Changes to a minibinder against ThiS

The target is the thiamine biosynthesis protein ThiS from Actinomycetota.

Target sequence: MQVIINGEARDVPPATTVADVVRSLTSAANGVAVAVNDQVVPRTGWADTAIGPDDRVDVLTAVQGG

Starting binder sequence: NNSSLSDAAKRRFILKLLVFVIADYLGIDGVEPSEVDENKDEFTIGQYTYKVKREPNKLIVTLTDNKTGKVWKFERYYDKKTKQLTADVYEQ

A model of the two together, with the target as the first chain:
Amino acid sequence: MQVIINGEARDVPPATTVADVVRSLTSAANGVAVAVNDQVVPRTGWADTAIGPDDRVDVLTAVQGG
Amino acid sequence: NNSSLSDAAKRRFILKLLVFVIADYLGIDGVEPSEVDENKDEFTIGQYTYKVKREPNKLIVTLTDNKTGKVWKFERYYDKKTKQLTADVYEQ
Repeated sequence: MQVIINGEARDVPPATTVADVVRSLTSAANGVAVAVNDQVVPRTGWADTAIGPDDRVDVLTAVQGG
Repeated sequence: NNSSLSDAAKRRFILKLLVFVIADYLGIDGVEPSEVDENKDEFTIGQYTYKVKREPNKLIVTLTDNKTGKVWKFERYYDKKTKQLTADVYEQ
């Protein structure tokens, strides 16, 4: 299925979760926030939230400035 | 909301996402989406006060731990193109 991840179209398997998307983008243990279709998905819900066709997923990561 | 490209909508969405990345960075529990008032320049959730400054090209949140007085600044440029979306964090 096709989804939009951080503004880029990607093909992902059926039943891909928010947790799967985060793992594919970053290894950071903290400082990560996710939204699906402009709705924030808390970390406690990442593993239980499946992405659907044409969903927009935004993954924001905090990094030390400099 | 995919037919709207308004800057205001992008800024409101980025603030909510930024608050959640801040909470996740600092290990702050119990932040709910409904507690983020996207139309205010200052709000308190738990022991932390969030002060929001909206500049033309970026969003700035200054976070104060009211218990310790420690301060952080988080910045997100609206149009920053990177492989990942990032927010810059500065300890004060």

All structures and binding effects described here are computed rather than measured, and may be mistaken.

The first mutant, L18H/F74D/Y90F, ranks far worse than its parent, the starting design. His18 still meets the target's Leu60, Asp74 makes no lasting contact, and Phe90 moves from target Gly65 to Ala62 and Gln64. The binder shifts, and its Val21 and Leu85 lose some packing. Making two hydrophobic side chains polar is a plausible cause, though the three changes cannot be separated.

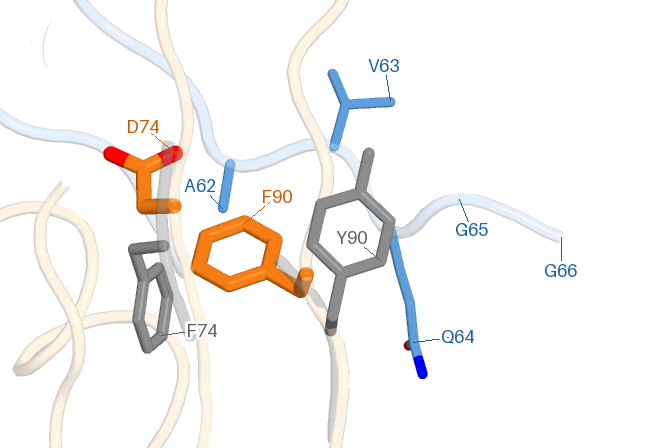
Y90F and F74D near target residues Ala62 to Gly66, with old side chains gray, new ones orange and target residues blue. Here and below, any dashes link polar atoms that lie close in one sampled model; the text counts only contacts that most of the models share.

With R76Q, predicted affinity increases. Arg76, on the binder's fourth strand, only grazes the target's Leu60, whereas glutamine packs against it. Binder Leu17, Leu85 and Ala87 gain contacts with target Asp58, Val59 and Ala62, respectively, although binder Asp24 loses its backbone pairing with target Gly31. A neutral side chain probably suits the hydrophobic leucine better than a charged one. This mutant becomes the parent.

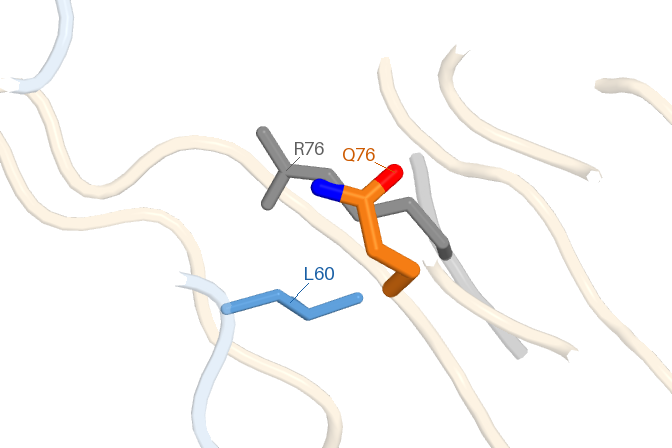
R76Q beside the target's Leu60.

L18R is expected to be a much weaker binder. Leu18, in the binder's second helix, rests against target Leu60, which the arginine hardly reaches. Binder Phe13 and Leu17 lose contacts too. The likely cost is the replacement of a leucine-to-leucine contact with a charge that prefers water.

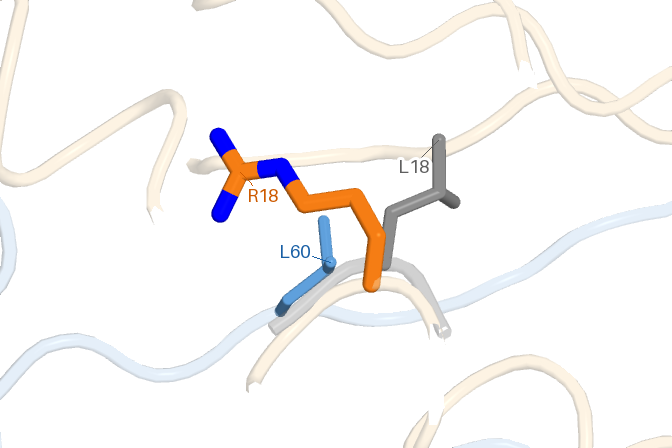
L18R and the target's Leu60.

K16E/F20P/A87K ranks far worse, and no reliable bound arrangement emerges. In the parent, Lys16 and Phe20 lie against target Val40, while Ala87 pairs its backbone with target Thr61 and Val63. Proline may break the helix and lysine may crowd the paired strands, but there are no trustworthy new contacts to test either idea.

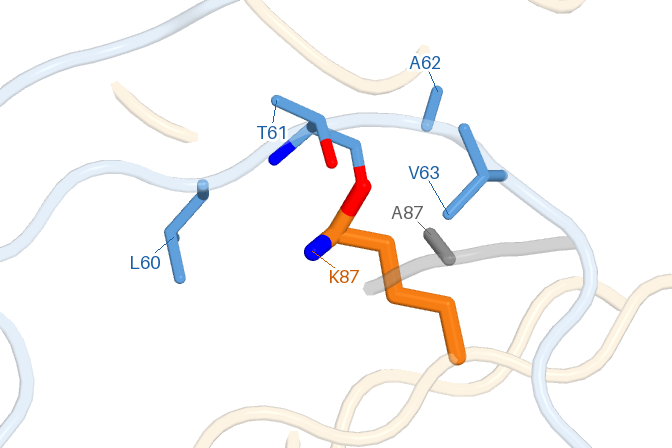
A87K with target Leu60, Thr61, Ala62 and Val63.

Predicted affinity decreases sharply for V21W/D24S/K83F. Trp21 gains a hydrogen bond to the backbone of target Gly31 but loses valine's contacts with Thr61 and Ala62. Ser24 keeps hydrogen bonds to target Gly31 and Val32 without aspartate's salt bridge to Arg43, and Phe83 meets target Asp58 instead of Glu8. The binder shifts, perhaps because of the tryptophan's bulk, the missing charge or both.

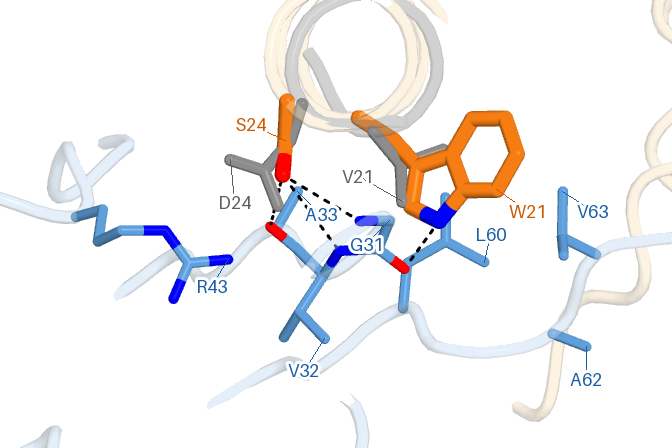
V21W and D24S among target residues including Gly31, Val32, Arg43 and Leu60.

L17S/K83R/A87F is expected to hurt greatly. Leu17 spans target Ala33, Val34, Asp58 and Leu60, of which serine retains only Leu60. Arg83 gives up lysine's contact with target Glu8. Phe87 keeps the backbone pairing and reaches target Leu60, while binder Gln76 loses its place there. Both the smaller helix residue and the larger strand residue could contribute.

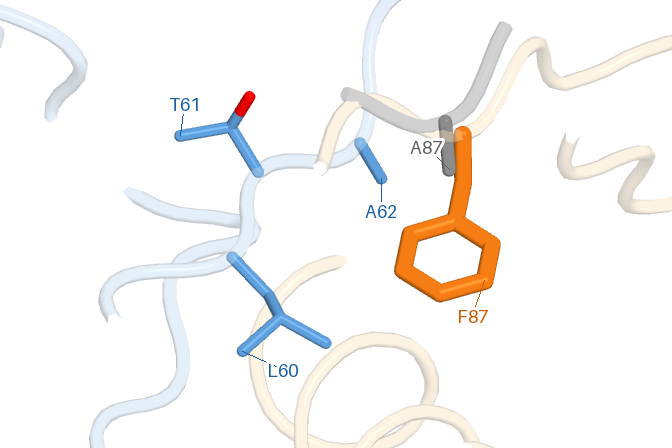
A87F with target Leu60, Thr61 and Ala62.

T86I leaves predicted affinity essentially unchanged, and the parent keeps its threonine. Either residue at this position on the binder's fifth strand only brushes target Leu60, Thr61 and Val63, so added hydrophobic surface seems to have little to act on.

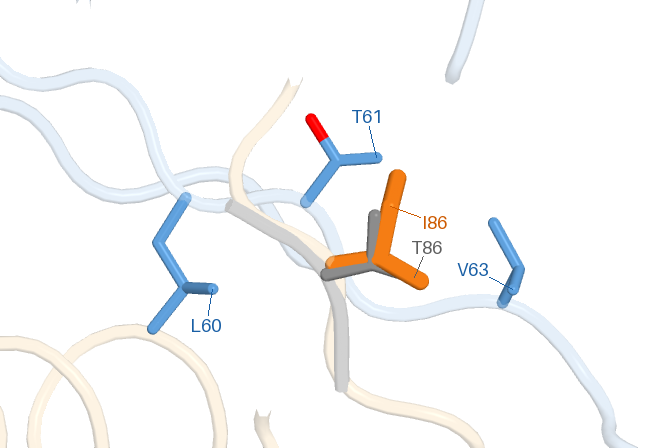
T86I near target Leu60, Thr61 and Val63.

A87M ranks far worse. Like alanine, Met87 forms backbone hydrogen bonds with target Thr61 and Val63 and touches Ala62, so the contacts do not explain the loss. One possibility is that a long side chain fits poorly where the two backbones meet.

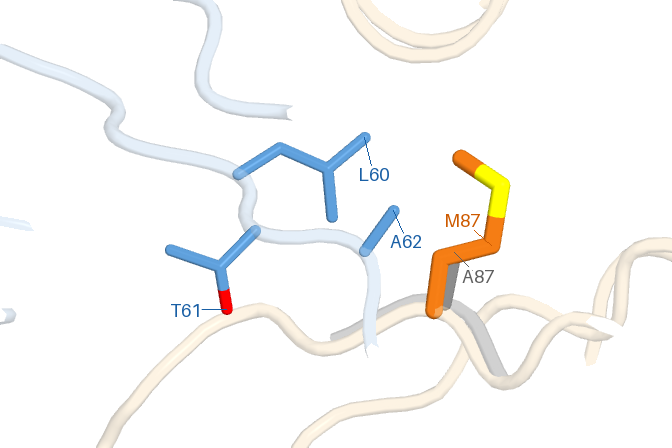
A87M beside target Leu60, Thr61 and Ala62.

I14N/L85W/D88T is expected to be a stronger binder. In a binder loop, Asn14 forms a hydrogen bond to the backbone of target Asp38, where isoleucine had no lasting contact. On the fifth strand, Trp85 keeps leucine's packing against target Asn6, Asp58 and Leu60, loses Val59, and adds a hydrogen bond to Asp58. Tryptophan offers both a broad nonpolar face and an NH donor, which may suit this mixed patch. Thr88 remains peripheral.

Elsewhere, binder Tyr78 and Gln84 gain hydrogen bonds to target Asn6, while binder Phe13 leaves target Ala35 and Asp38. The new polar contacts plausibly account for the gain, but no single change can be credited. All three are carried into the new parent.

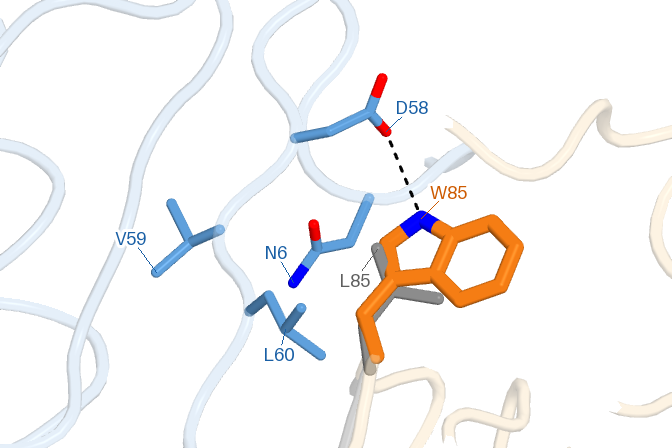
L85W with target Asn6, Asp58, Val59 and Leu60.

K83T ranks about level with this parent and is not kept. Lys83 forms a salt bridge with target Glu8, and threonine preserves only the packing. The charge pair appears to add little, as is common when water competes for both partners.

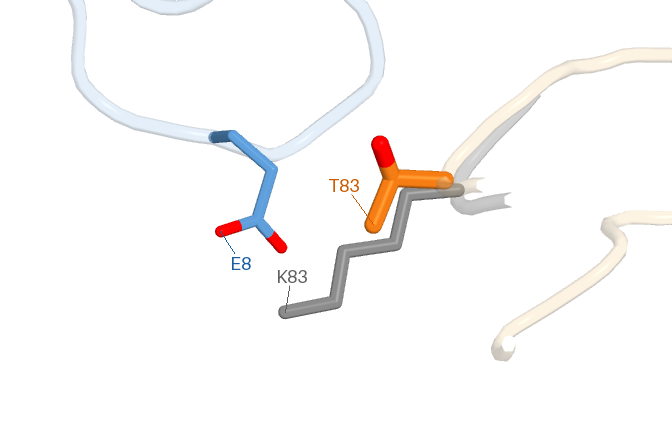
K83T and the target's Glu8.

V21A is expected neither to help nor to hurt appreciably. From the helix, Val21 touches target Gly31 to Ala33 and Leu60 to Ala62, whereas alanine reaches only Leu60. New packing by binder Leu17 and Val89 may compensate. Valine stays in the parent, but a residue with many neighbours is evidently not always essential.

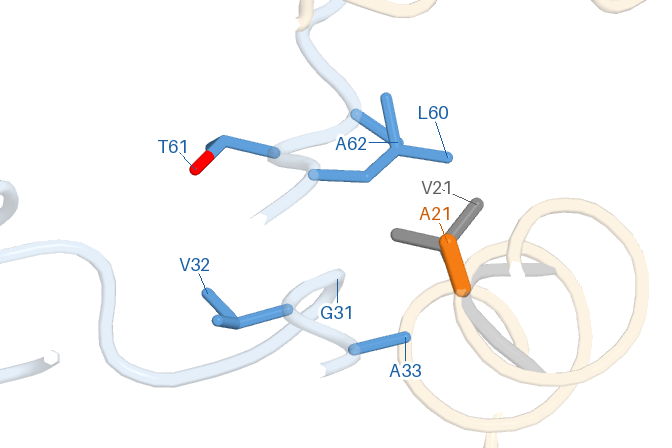
V21A with target Gly31 to Ala33 and Leu60 to Ala62.

For D24Y/A87H/V89A, predicted affinity decreases steeply, and the binder's placement becomes uncertain. Tyrosine removes the charge that Asp24 presents to target Arg43, histidine adds bulk where Ala87 meets target Leu60 and Ala62, and alanine shortens the side chain that Val89 lays against target Val63. Any of these could matter.

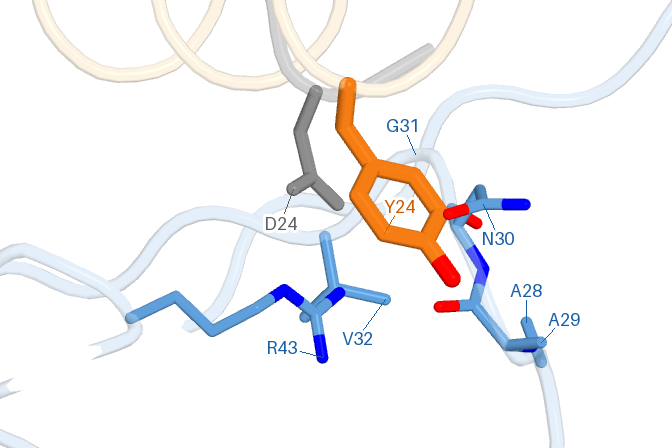
D24Y, laid onto the parent's pose, with target Ala28 to Val32 and Arg43.

Y78F makes little difference to the ranking and is not adopted. Removing the hydroxyl on the binder's fourth strand costs a hydrogen bond to the backbone of target Asn6, and binder Gln84 also loses its bond to that residue. These bonds therefore seem dispensable.

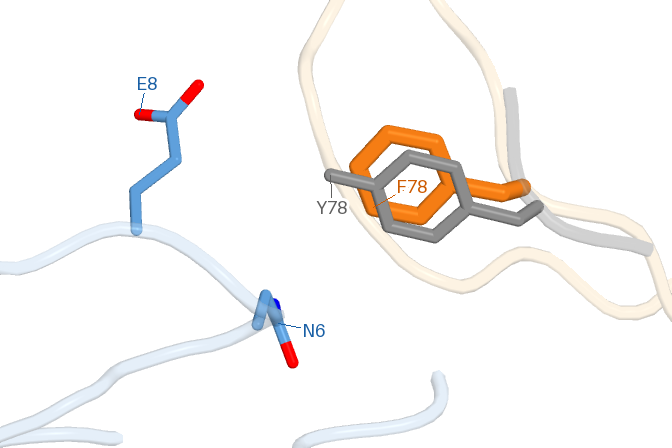
Y78F near target Asn6 and Glu8.

A87Y is expected to be a far weaker binder. Tyrosine reaches across to target Gly31 and bonds to its backbone, but alanine's backbone hydrogen bonds with target Thr61 and Val63 disappear, as does the packing of binder Val89 against Val63. The ring probably pries the strands apart. Together with A87M, this suggests that the position needs a small residue, whatever extra contacts a large one offers.

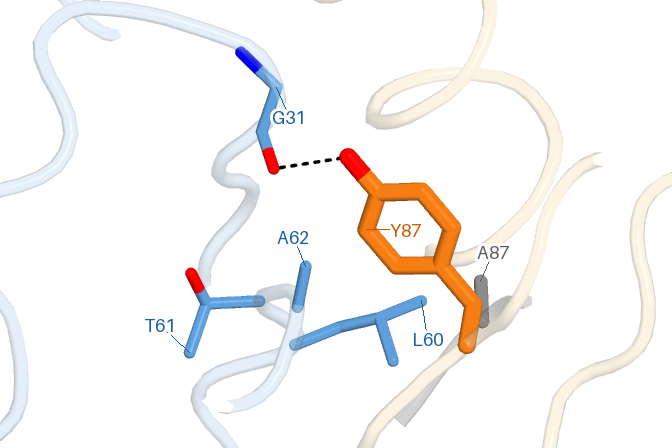
A87Y with target Gly31, Leu60, Thr61 and Ala62.

V89L ranks worse, though less dramatically. Leu89 maintains the backbone hydrogen bonds to target Val63 and Gly65 but loses valine's packing against Val63. Valine branches close to the backbone and favors strands, so shape may matter here beyond simple hydrophobicity.

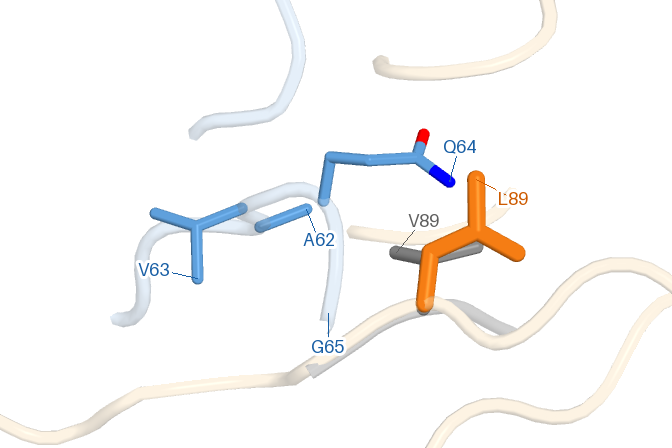
V89L alongside target Ala62 to Gly65.

N14L/Q76R/Y90F is expected to hurt substantially. Leu14 loses asparagine's hydrogen bond to target Asp38, while Arg76 still contacts target Leu60 and Phe90 still contacts target Gly65. Binder Trp85 also loses its hydrogen bond to target Asp58. The result fits the earlier preference for glutamine over arginine at position 76, but the lost bonds may share the responsibility.

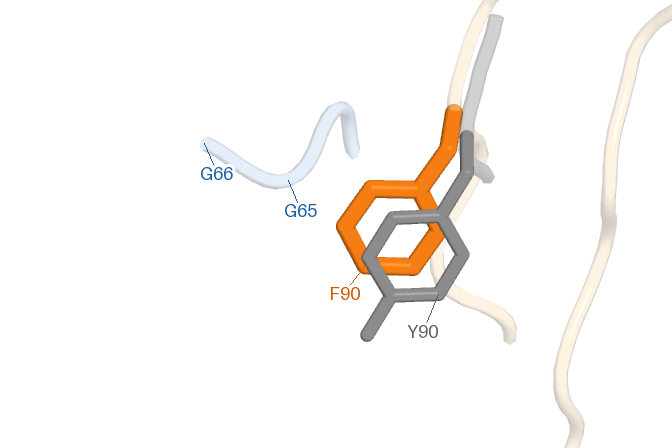
Y90F beside target Gly65 and Gly66.

F20Y/D24M/Y25Q, all in the binder's second helix, ranks far worse. Tyr20 keeps target Val40 and adds Ala33, while Gln25 keeps target Ala62 but loses Gly31. Met24 lies against target Val32 and Ala33, with neither aspartate's hydrogen bonds nor its salt bridge. Nonpolar packing seems a poor substitute for that polar network, although the other changes may contribute.

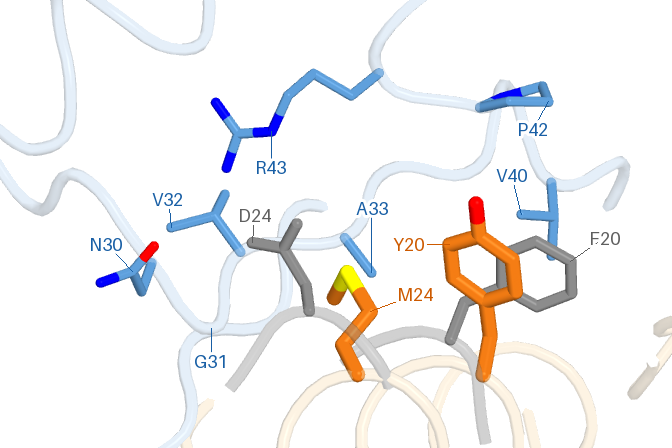
D24M and F20Y with target Asn30 to Ala33, Val40, Pro42 and Arg43.

Predicted affinity decreases greatly with N14F/D24N/T86Y. Phe14 trades a hydrogen bond for packing against target Ala35 and Asp38, and Tyr86 now rests against target Val63. Asn24 retains the hydrogen bonds to target Gly31 and Val32 but cannot form a salt bridge with Arg43. Since asparagine nearly matches aspartate in shape, this hints that the charge matters, without isolating it.

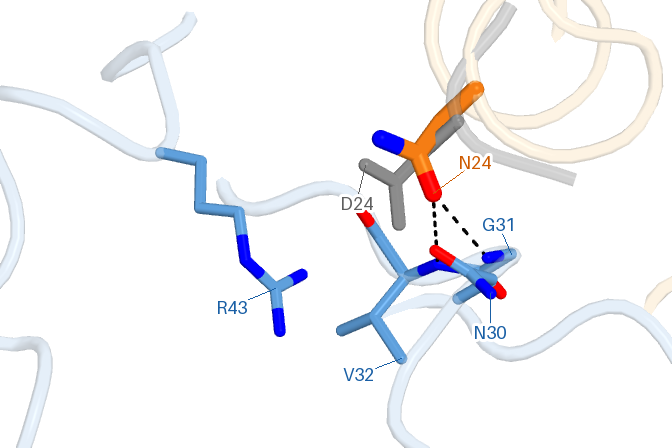
D24N with target Asn30, Gly31, Val32 and Arg43.

R11S/V21D/Q76M ranks about the same as the parent, which is retained. Ser11 only skims target Asp38, and Met76 packs against target Leu60 as glutamine does. Asp21 keeps much of valine's packing and adds hydrogen bonds to the backbone of target Val32 and Ala62, which may offset the cost of placing a charge in the interface.

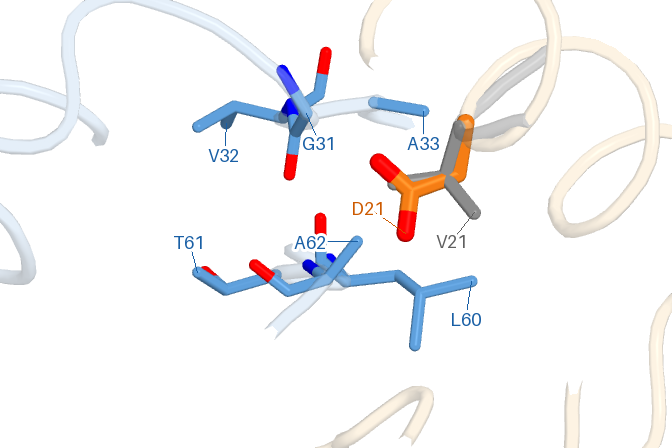
V21D with target Gly31 to Ala33 and Leu60 to Ala62.

The best design overall carries I14N/R76Q/L85W/D88T. It ranks far better than the starting design, and its interface is predicted with confidence.

Final binder sequence: NNSSLSDAAKRRFNLKLLVFVIADYLGIDGVEPSEVDENKDEFTIGQYTYKVKREPNKLIVTLTDNKTGKVWKFEQYYDKKTKQWTATVYEQ

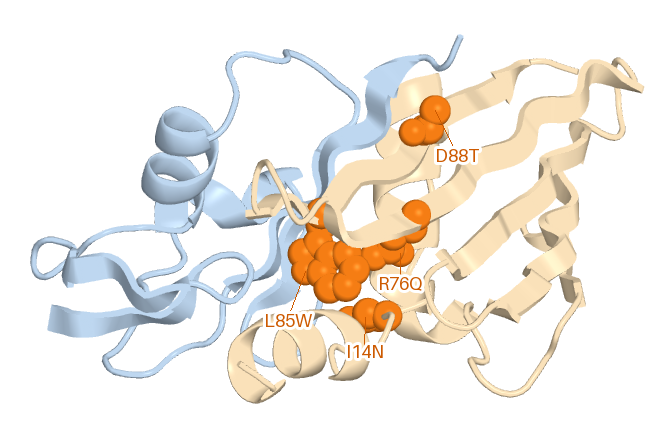
The whole final complex, with the target pale blue, the binder pale orange and side chains that differ from the start as orange spheres.

The predictions favor a binder that pairs a strand with target Thr61, Val63 and Gly65 through the backbone of its positions 85, 87 and 89. Position 87 should stay as small as alanine, and valine is preferred to leucine at 89. Around the target's Leu60, they favor hydrophobic leucines at binder positions 17 and 18 and a neutral residue such as glutamine at 76. Binder Trp85 and Asn14, which bond to target Asp58 and Asp38, are favored as part of a combined change.

Aspartate appears best at binder position 24, where it engages both the target's backbone and Arg43, although every replacement comes with other changes. Binder positions 21, 78, 83 and 86 tolerate at least some variation. The predictions argue most directly against bulk at 87 and arginine at 18 or 76, and more tentatively against removing the charge at 24 or putting proline in the helix.